Scientist: This site on the MaoC-like domain-containing protein from Bacillaceae poses a mixed chemical problem: a strand edge offers backbone hydrogen bonds, while neighbouring helices present hydrophobic side chains bordered by charges.

The target sequence is: METKYVSEVYNIPQDKLNQFAEASGGTGKIHIDPEYASQTSFGGTLVHGVLLFALIEKELEFRFPDWHQKGTLKATFVKPVRAGADFVICLEQNQNIEMDVTVICEEKTVVSGKAFIAK

The starting minibinder, 70 residues long, is: VWTLELNKEALKKKDGKKAKETVTEYLKAAVALFLDDDSTETLKKISKIIKKVSKPVYKLLNEDPIKSIQ

The predicted pose of the binder on its target:
């Protein structure tokens, strides 16, 4: 397993946010109402944090067979991801059982996290 | 700025194997919703899974779905 990995480019369009919001109950206006969101300092609608978390989990599970049973992900959402913005997930093993997780959007870290596999 | 943590062994130990599987099912369905899908029926199935499990999952993650998800 390589010590550093960068995912494919992800892009979450507004229609996918609307579908997830309806299904999950995460219907805050910042996610589903472009007119409302455009008036905020963010300038547009935002991707749900739990959705970014799910994508990170997918990348970890694909790369670590024991992830499903023994994985721990702790993620801090430091900047928003706009609907329609490109982002990538970066995994870097910094210790034998610990990985650094970052999500990069527009050349900035938007999520910073740690991933561990139980001993 | 906010933090979310999922420890699968701790969740299984505290709330059982089914609780871990429910959270896993939710996360996989959320990912599947983003994939290009040629079928309206597949999107309906995925949405039904998410709707069924979303409230229990937020409770298991100790998160308020309205306040904690942005």
């Amino acid at each position: 397993m390589e010590t550093k990995y960068v995912s494919e480019v992800y892009n979450i369009p507004q229609d996918k946010l609307n579908q997830f919001a309806e299904a999950s109950g995460g219907t805050g206006k910042i996610h589903i109402d472009p007119e409302y969101a455009s008036q905020t300092s963010f300038g547009g609608t935002l991707v749900h944090g739990v959705l970014l978390f799910a994508l990170i989990e997918k990348e970890l599970e694909f790369r670590f067979p024991d992830w499903h049973q023994k994985g721990t992900l702790k993620a801090t959402f430091v900047k928003p991801v706009r609907a329609g913005a490109d982002f990538v997930i970066c995994l870097e093993q910094n210790q034998n059982i610990e990985m650094d997780v970052t999500v990069i959007c527009e050349e900035k870290t938007v999520v910073s996290g740690k991933a561990f596999i139980a001993k | 700025v906010w933090t979310l943590e999922l420890n699968k062994e701790a969740l299984k130990k505290k709330d059982g194997k089914k609780a871990k599987e429910t959270v896993t099912e939710y996360l996989k369905a959320a990912v599947a919703l983003f994939l290009d899908d040629d079928s309206t029926e597949t999107l309906k199935k995925i949405s039904k899974i998410i709707k069924k499990v979303s409230k229990p999952v937020y409770k298991l993650l100790n998160e308020d779905p309205i306040k904690s998800i942005q």

How do they meet?

Colleague: The binder's strand pairs with target L73, A75 and F77, its first helix sits by target W67 and H68, and its second and third helices cover the surface around target F20 and A54. All structures and binding changes here are computed, with no measurement to confirm them. Each candidate modifies the parent sequence, the best design so far, and only improvements carry forward.

Scientist: What does Y26→F do in the binder's second helix?

Colleague: Predicted binding is stronger, so F26 joins the parent sequence. Either ring rests against target F20 and V50. Removing the hydroxyl probably suits these nonpolar neighbours.

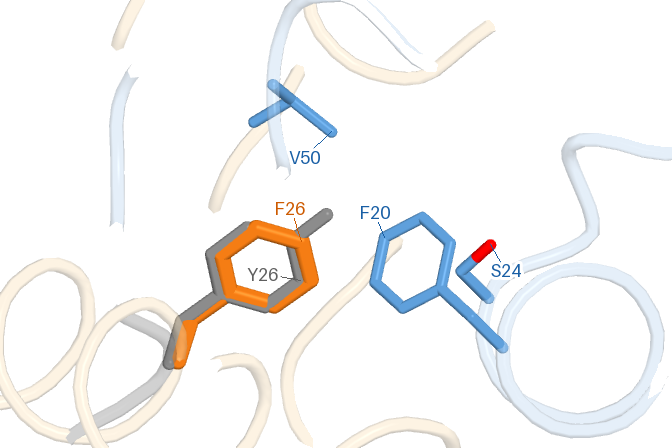
Binder Y26→F beside target F20, S24 and V50, with the old side chain gray, the new one orange and target residues blue. In every panel, a dashed line is a polar contact in that particular model; the text goes by what most predictions agree on, which may be fewer bonds.

Scientist: And A30→Y, a turn further along?

Colleague: That candidate is predicted to bind far more weakly. Alanine sits against target F20, whereas tyrosine yields no reliable bound arrangement. Crowding by the large ring is plausible, but remains an inference.

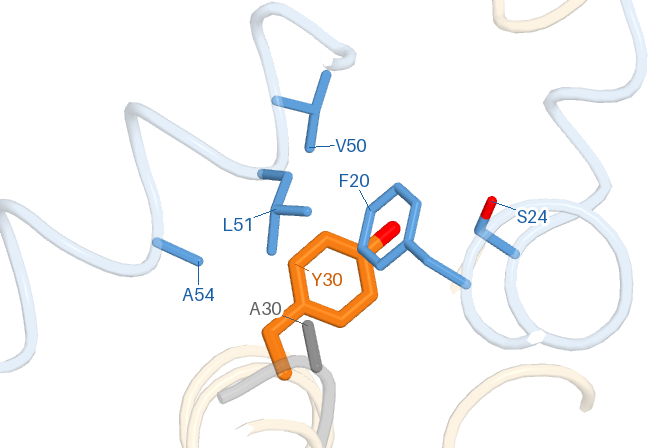
Binder A30→Y with target F20, V50, L51 and A54.

Scientist: What about V1→G at the amino terminus?

Colleague: It is expected to enhance affinity and is kept. Valine only grazes target T76, F77 and V78, and glycine just brushes F77. These marginal contacts don't explain the gain.

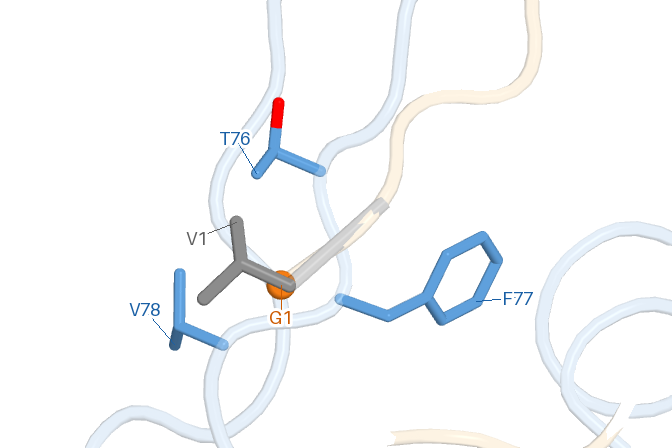
Binder V1→G near target T76, F77 and V78.

Scientist: How does L6→A fare in the strand?

Colleague: Predicted binding is much weaker. Alanine still touches target F53, but the backbone hydrogen bond to target L73 disappears, and binder E9 leaves target K70. Leucine's bulk may hold the strand in position for pairing.

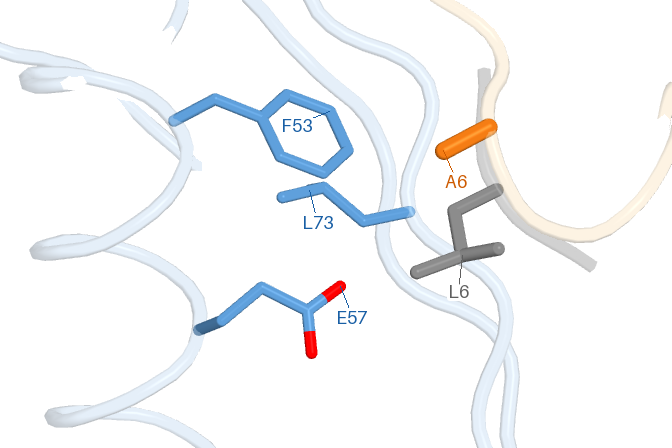
Binder L6→A with target F53, E57 and L73.

Scientist: And T3→L in the same strand?

Colleague: This swap is expected to reduce affinity sharply. Threonine lies against target K74 and hydrogen-bonds to T76. Leucine touches target K74 and A75 but has no hydroxyl for that bond, a likely cost alongside contact shifts elsewhere.

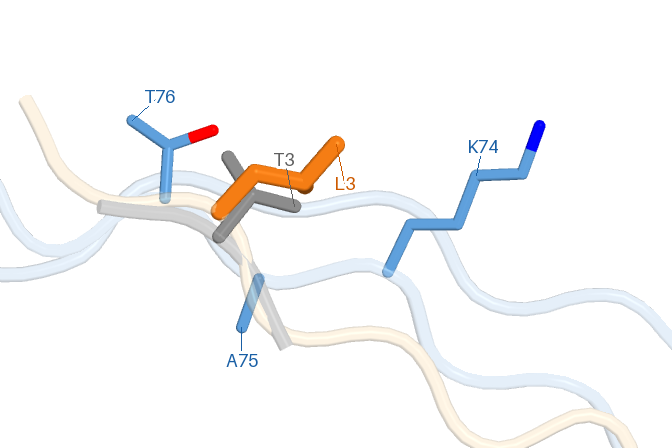
Binder T3→L beside target K74, A75 and T76.

Scientist: What happens with K8→L/E9→F in the first helix?

Colleague: The pair is predicted to bind far worse. Binder K8 forms a salt bridge with target E57, contacts W67 and H68, and makes a backbone hydrogen bond with G71, while binder E9 touches target K70. The replacements instead meet target F53 and T72, respectively. Losing the charge pair may matter, but neither swap is isolated.

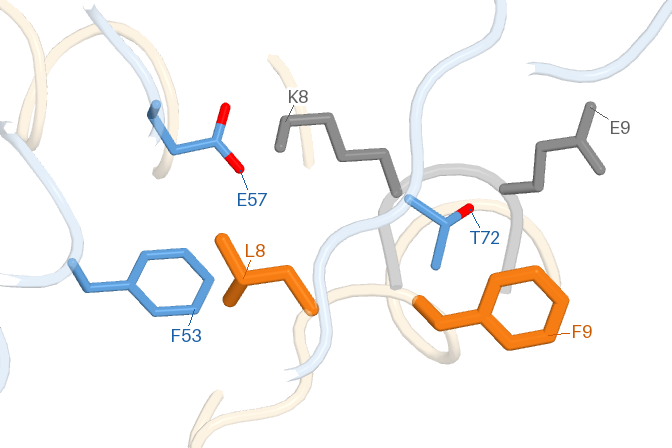
Binder K8→L/E9→F near target F53, E57 and T72, with the old binder overlaid on the new pose.

Scientist: What does K51→L do in the third helix?

Colleague: Predicted binding is reduced. Lysine rests against target A23, which leucine scarcely reaches. The longer, flexible chain may span that gap more easily.

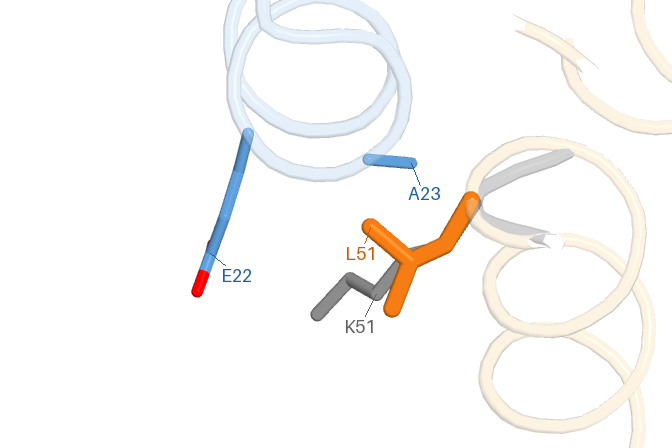
Binder K51→L with target E22 and A23.

Scientist: And L35→F in the second helix?

Colleague: Predicted binding is essentially unchanged, so leucine stays. It contacts target Y10 and K58, while phenylalanine retains only K58. The ring brings no evident advantage.

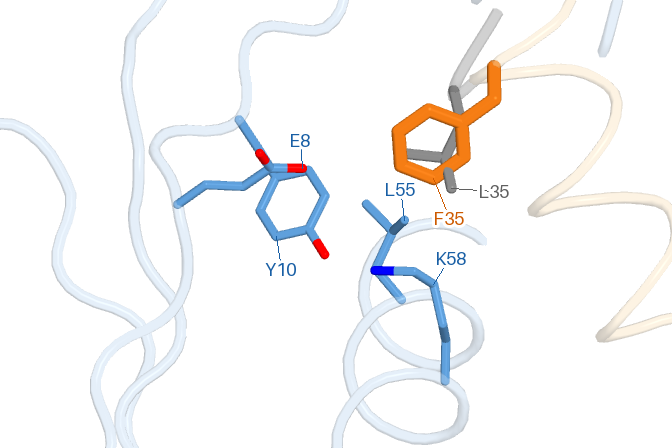
Binder L35→F near target Y10, L55 and K58.

Scientist: How about I50→V in the third helix?

Colleague: The candidate is predicted to bind more weakly. Isoleucine reaches target F20, A23 and S24. Valine, a carbon smaller, loses F20, suggesting that it fills this space less well.

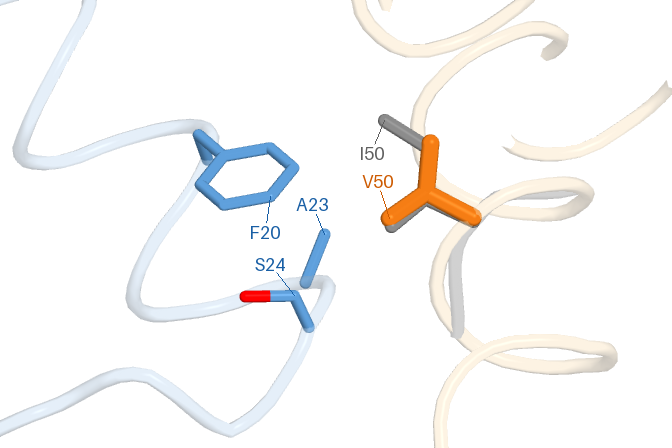
Binder I50→V beside target F20, A23 and S24.

Scientist: What comes of K28→R/F34→Y in the second helix?

Colleague: Predicted binding is improved, and both swaps enter the parent sequence. Arginine preserves lysine's salt bridge with target E61. Binder F34 contacts target I12, K16, L17, F20 and L51, whereas tyrosine lies against Y10, N11, I12 and L55 and hydrogen-bonds to the N11 backbone. That bond could help, though the credit cannot be divided between the swaps.

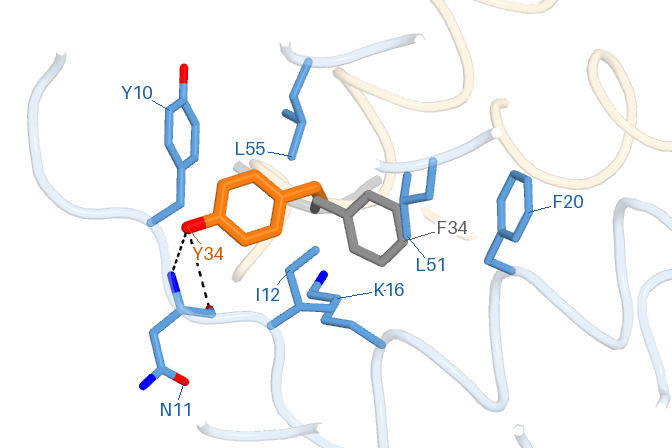
Binder F34→Y among target Y10, N11, I12, K16, F20, L51 and L55.

Scientist: And T24→K, earlier in that helix?

Colleague: It is expected to reduce affinity greatly. Both residues touch target H68, so the local contact explains little. Elsewhere, binder L6 loses its contact with target F53 and its backbone bond to L73, suggesting that the swap unsettles the strand.

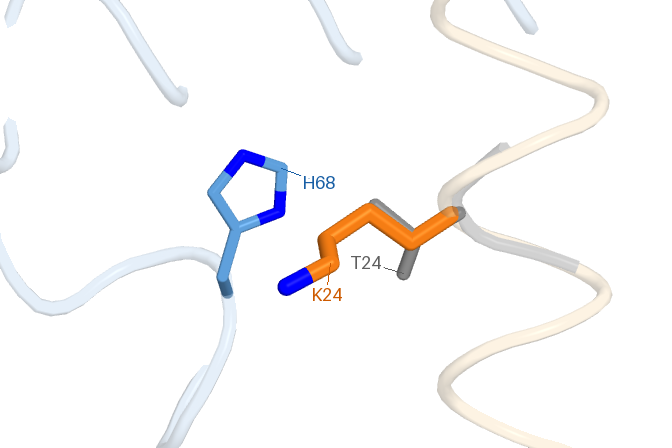
Binder T24→K beside target H68.

Scientist: What does L6→I do in the strand?

Colleague: Predicted binding stays about the same, and leucine remains. Isoleucine keeps both the contact with target F53 and the backbone bond to L73. Set beside alanine, it suggests that hydrophobic bulk matters more here than exact branching.

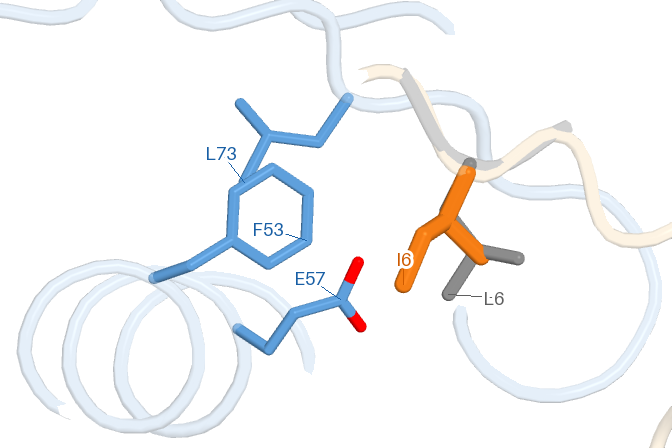
Binder L6→I with target F53, E57 and L73.

Scientist: How does V31→I/I50→Q fare, across the second and third helices?

Colleague: Predicted binding is far weaker. Binder position 31 keeps target A54 and K58 but loses L55, while position 50 keeps target S24 but loses A23. Extra bulk at 31 or a polar amide at 50 could be responsible, and their effects aren't separable.

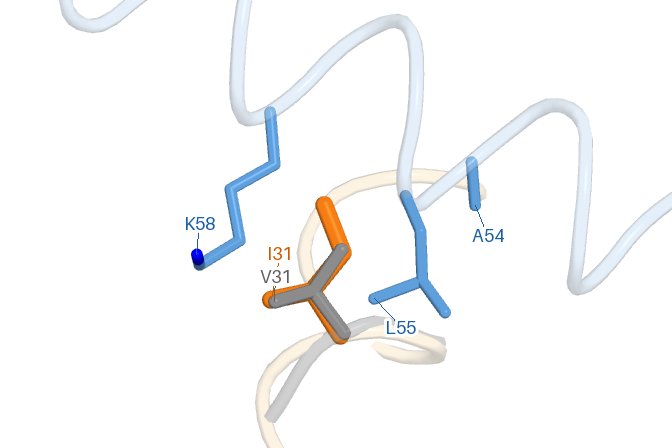
Binder V31→I near target A54, L55 and K58.

Scientist: What about I66→K in the tail loop?

Colleague: This candidate is predicted to bind more tightly and becomes the parent sequence. Isoleucine skims target G25, T27 and G28, and lysine only skims G25 and T27. Elsewhere, binder S54 gains a hydrogen bond to the target S24 backbone, and binder Y58 meets target V50. The benefit may therefore be indirect.

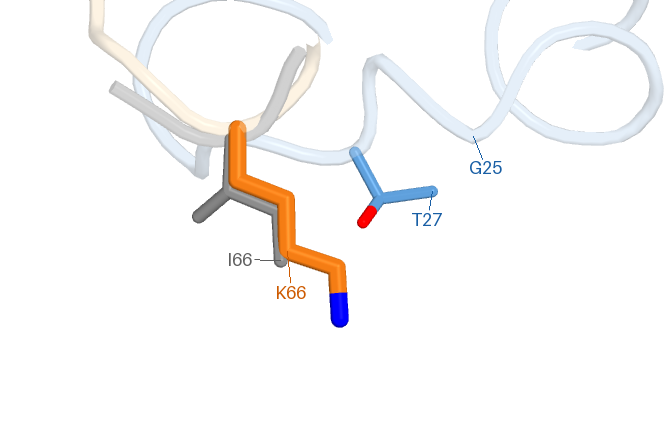
Binder I66→K beside target G25 and T27.

Scientist: And S54→W in the third helix?

Colleague: It is predicted to bind worse. Tryptophan keeps serine's contact with target S24 and adds G25, but gives up the hydrogen bond to the S24 backbone. The added surface apparently doesn't compensate.

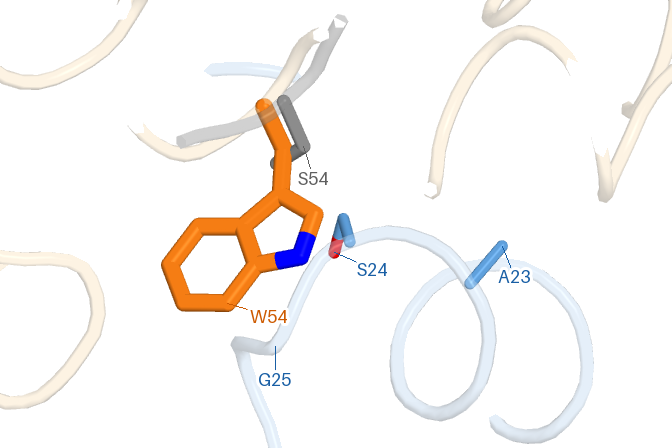
Binder S54→W with target A23, S24 and G25.

Scientist: What does L6→I do in the current parent sequence?

Colleague: Again, predicted binding is effectively unchanged, and the swap isn't kept. The interactions with target F53 and L73 persist. As before, binder K8 shifts from target W67 and H68 toward G71, with no apparent net cost.

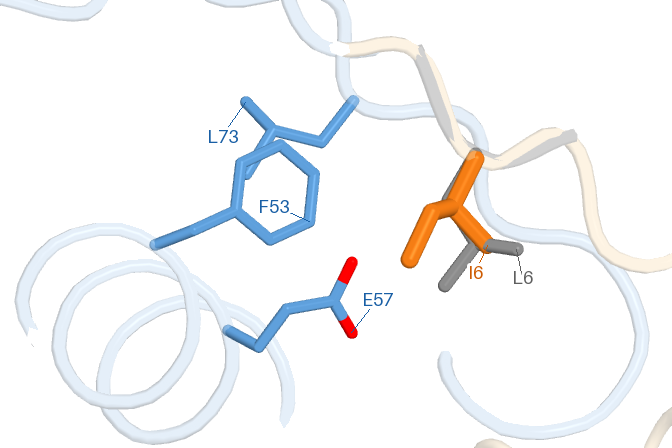
Binder L6→I beside target F53, E57 and L73.

Scientist: And I69→L in the tail?

Colleague: Predicted binding holds about level, so isoleucine stays. It lightly brushes target I30, H31, L46, H48 and G49, while leucine makes a backbone hydrogen bond with G49. A new bond need not bring a net gain.

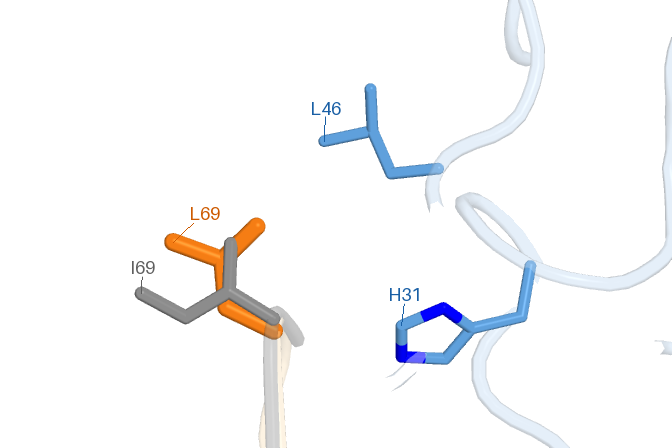
Binder I69→L near target H31 and L46.

Scientist: How does I50→A fare in the third helix?

Colleague: Predicted binding is greatly reduced. Alanine retains target S24 but loses A23. Binder F26 also leaves target V50, and a new salt bridge from binder D36 to target K16 doesn't rescue the candidate. Together with valine, this suggests that position 50 needs substantial nonpolar bulk.

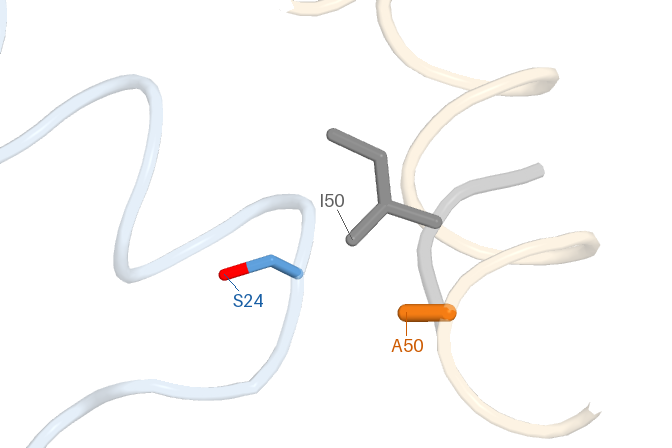
Binder I50→A beside target S24, with the old binder overlaid on the new pose.

Scientist: Which design comes out best overall?

Colleague: The one carrying V1→G/Y26→F/K28→R/F34→Y/I66→K. It is predicted to bind far more tightly than the starting design, and its interface is modelled with confidence.

Its sequence is: GWTLELNKEALKKKDGKKAKETVTEFLRAAVALYLDDDSTETLKKISKIIKKVSKPVYKLLNEDPKKSIQ

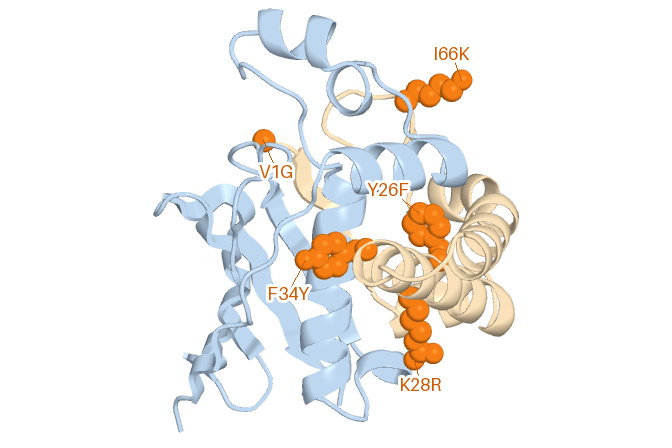
The whole final complex, with the target pale blue, the binder pale orange and side chains that differ from the start as orange spheres.

Scientist: So what does this target want from a binder?

Colleague: The predictions favor a strand paired along target L73 to F77, with a hydrogen-bonding threonine at binder position 3 and leucine or isoleucine at 6. The best design also sets positive side chains at 8 and 28 against target E57 and E61, though neither position was changed alone.

On the binder's helices, they favor phenylalanine at 26 and a small residue at 30 against target F20, then isoleucine at 50, lysine at 51 and serine at 54 around target A23 and S24. Tyrosine at 34, reaching the target N11 backbone, is favored together with arginine at 28. At the binder's fringes, glycine suits position 1 and lysine suits 66.

They argue against shrinking binder residues 6 or 50, placing large rings at 30 or 54, introducing lysine at 24, or trading the polar side chains at 3, at 51, or at 8 and 9 together for hydrophobic ones.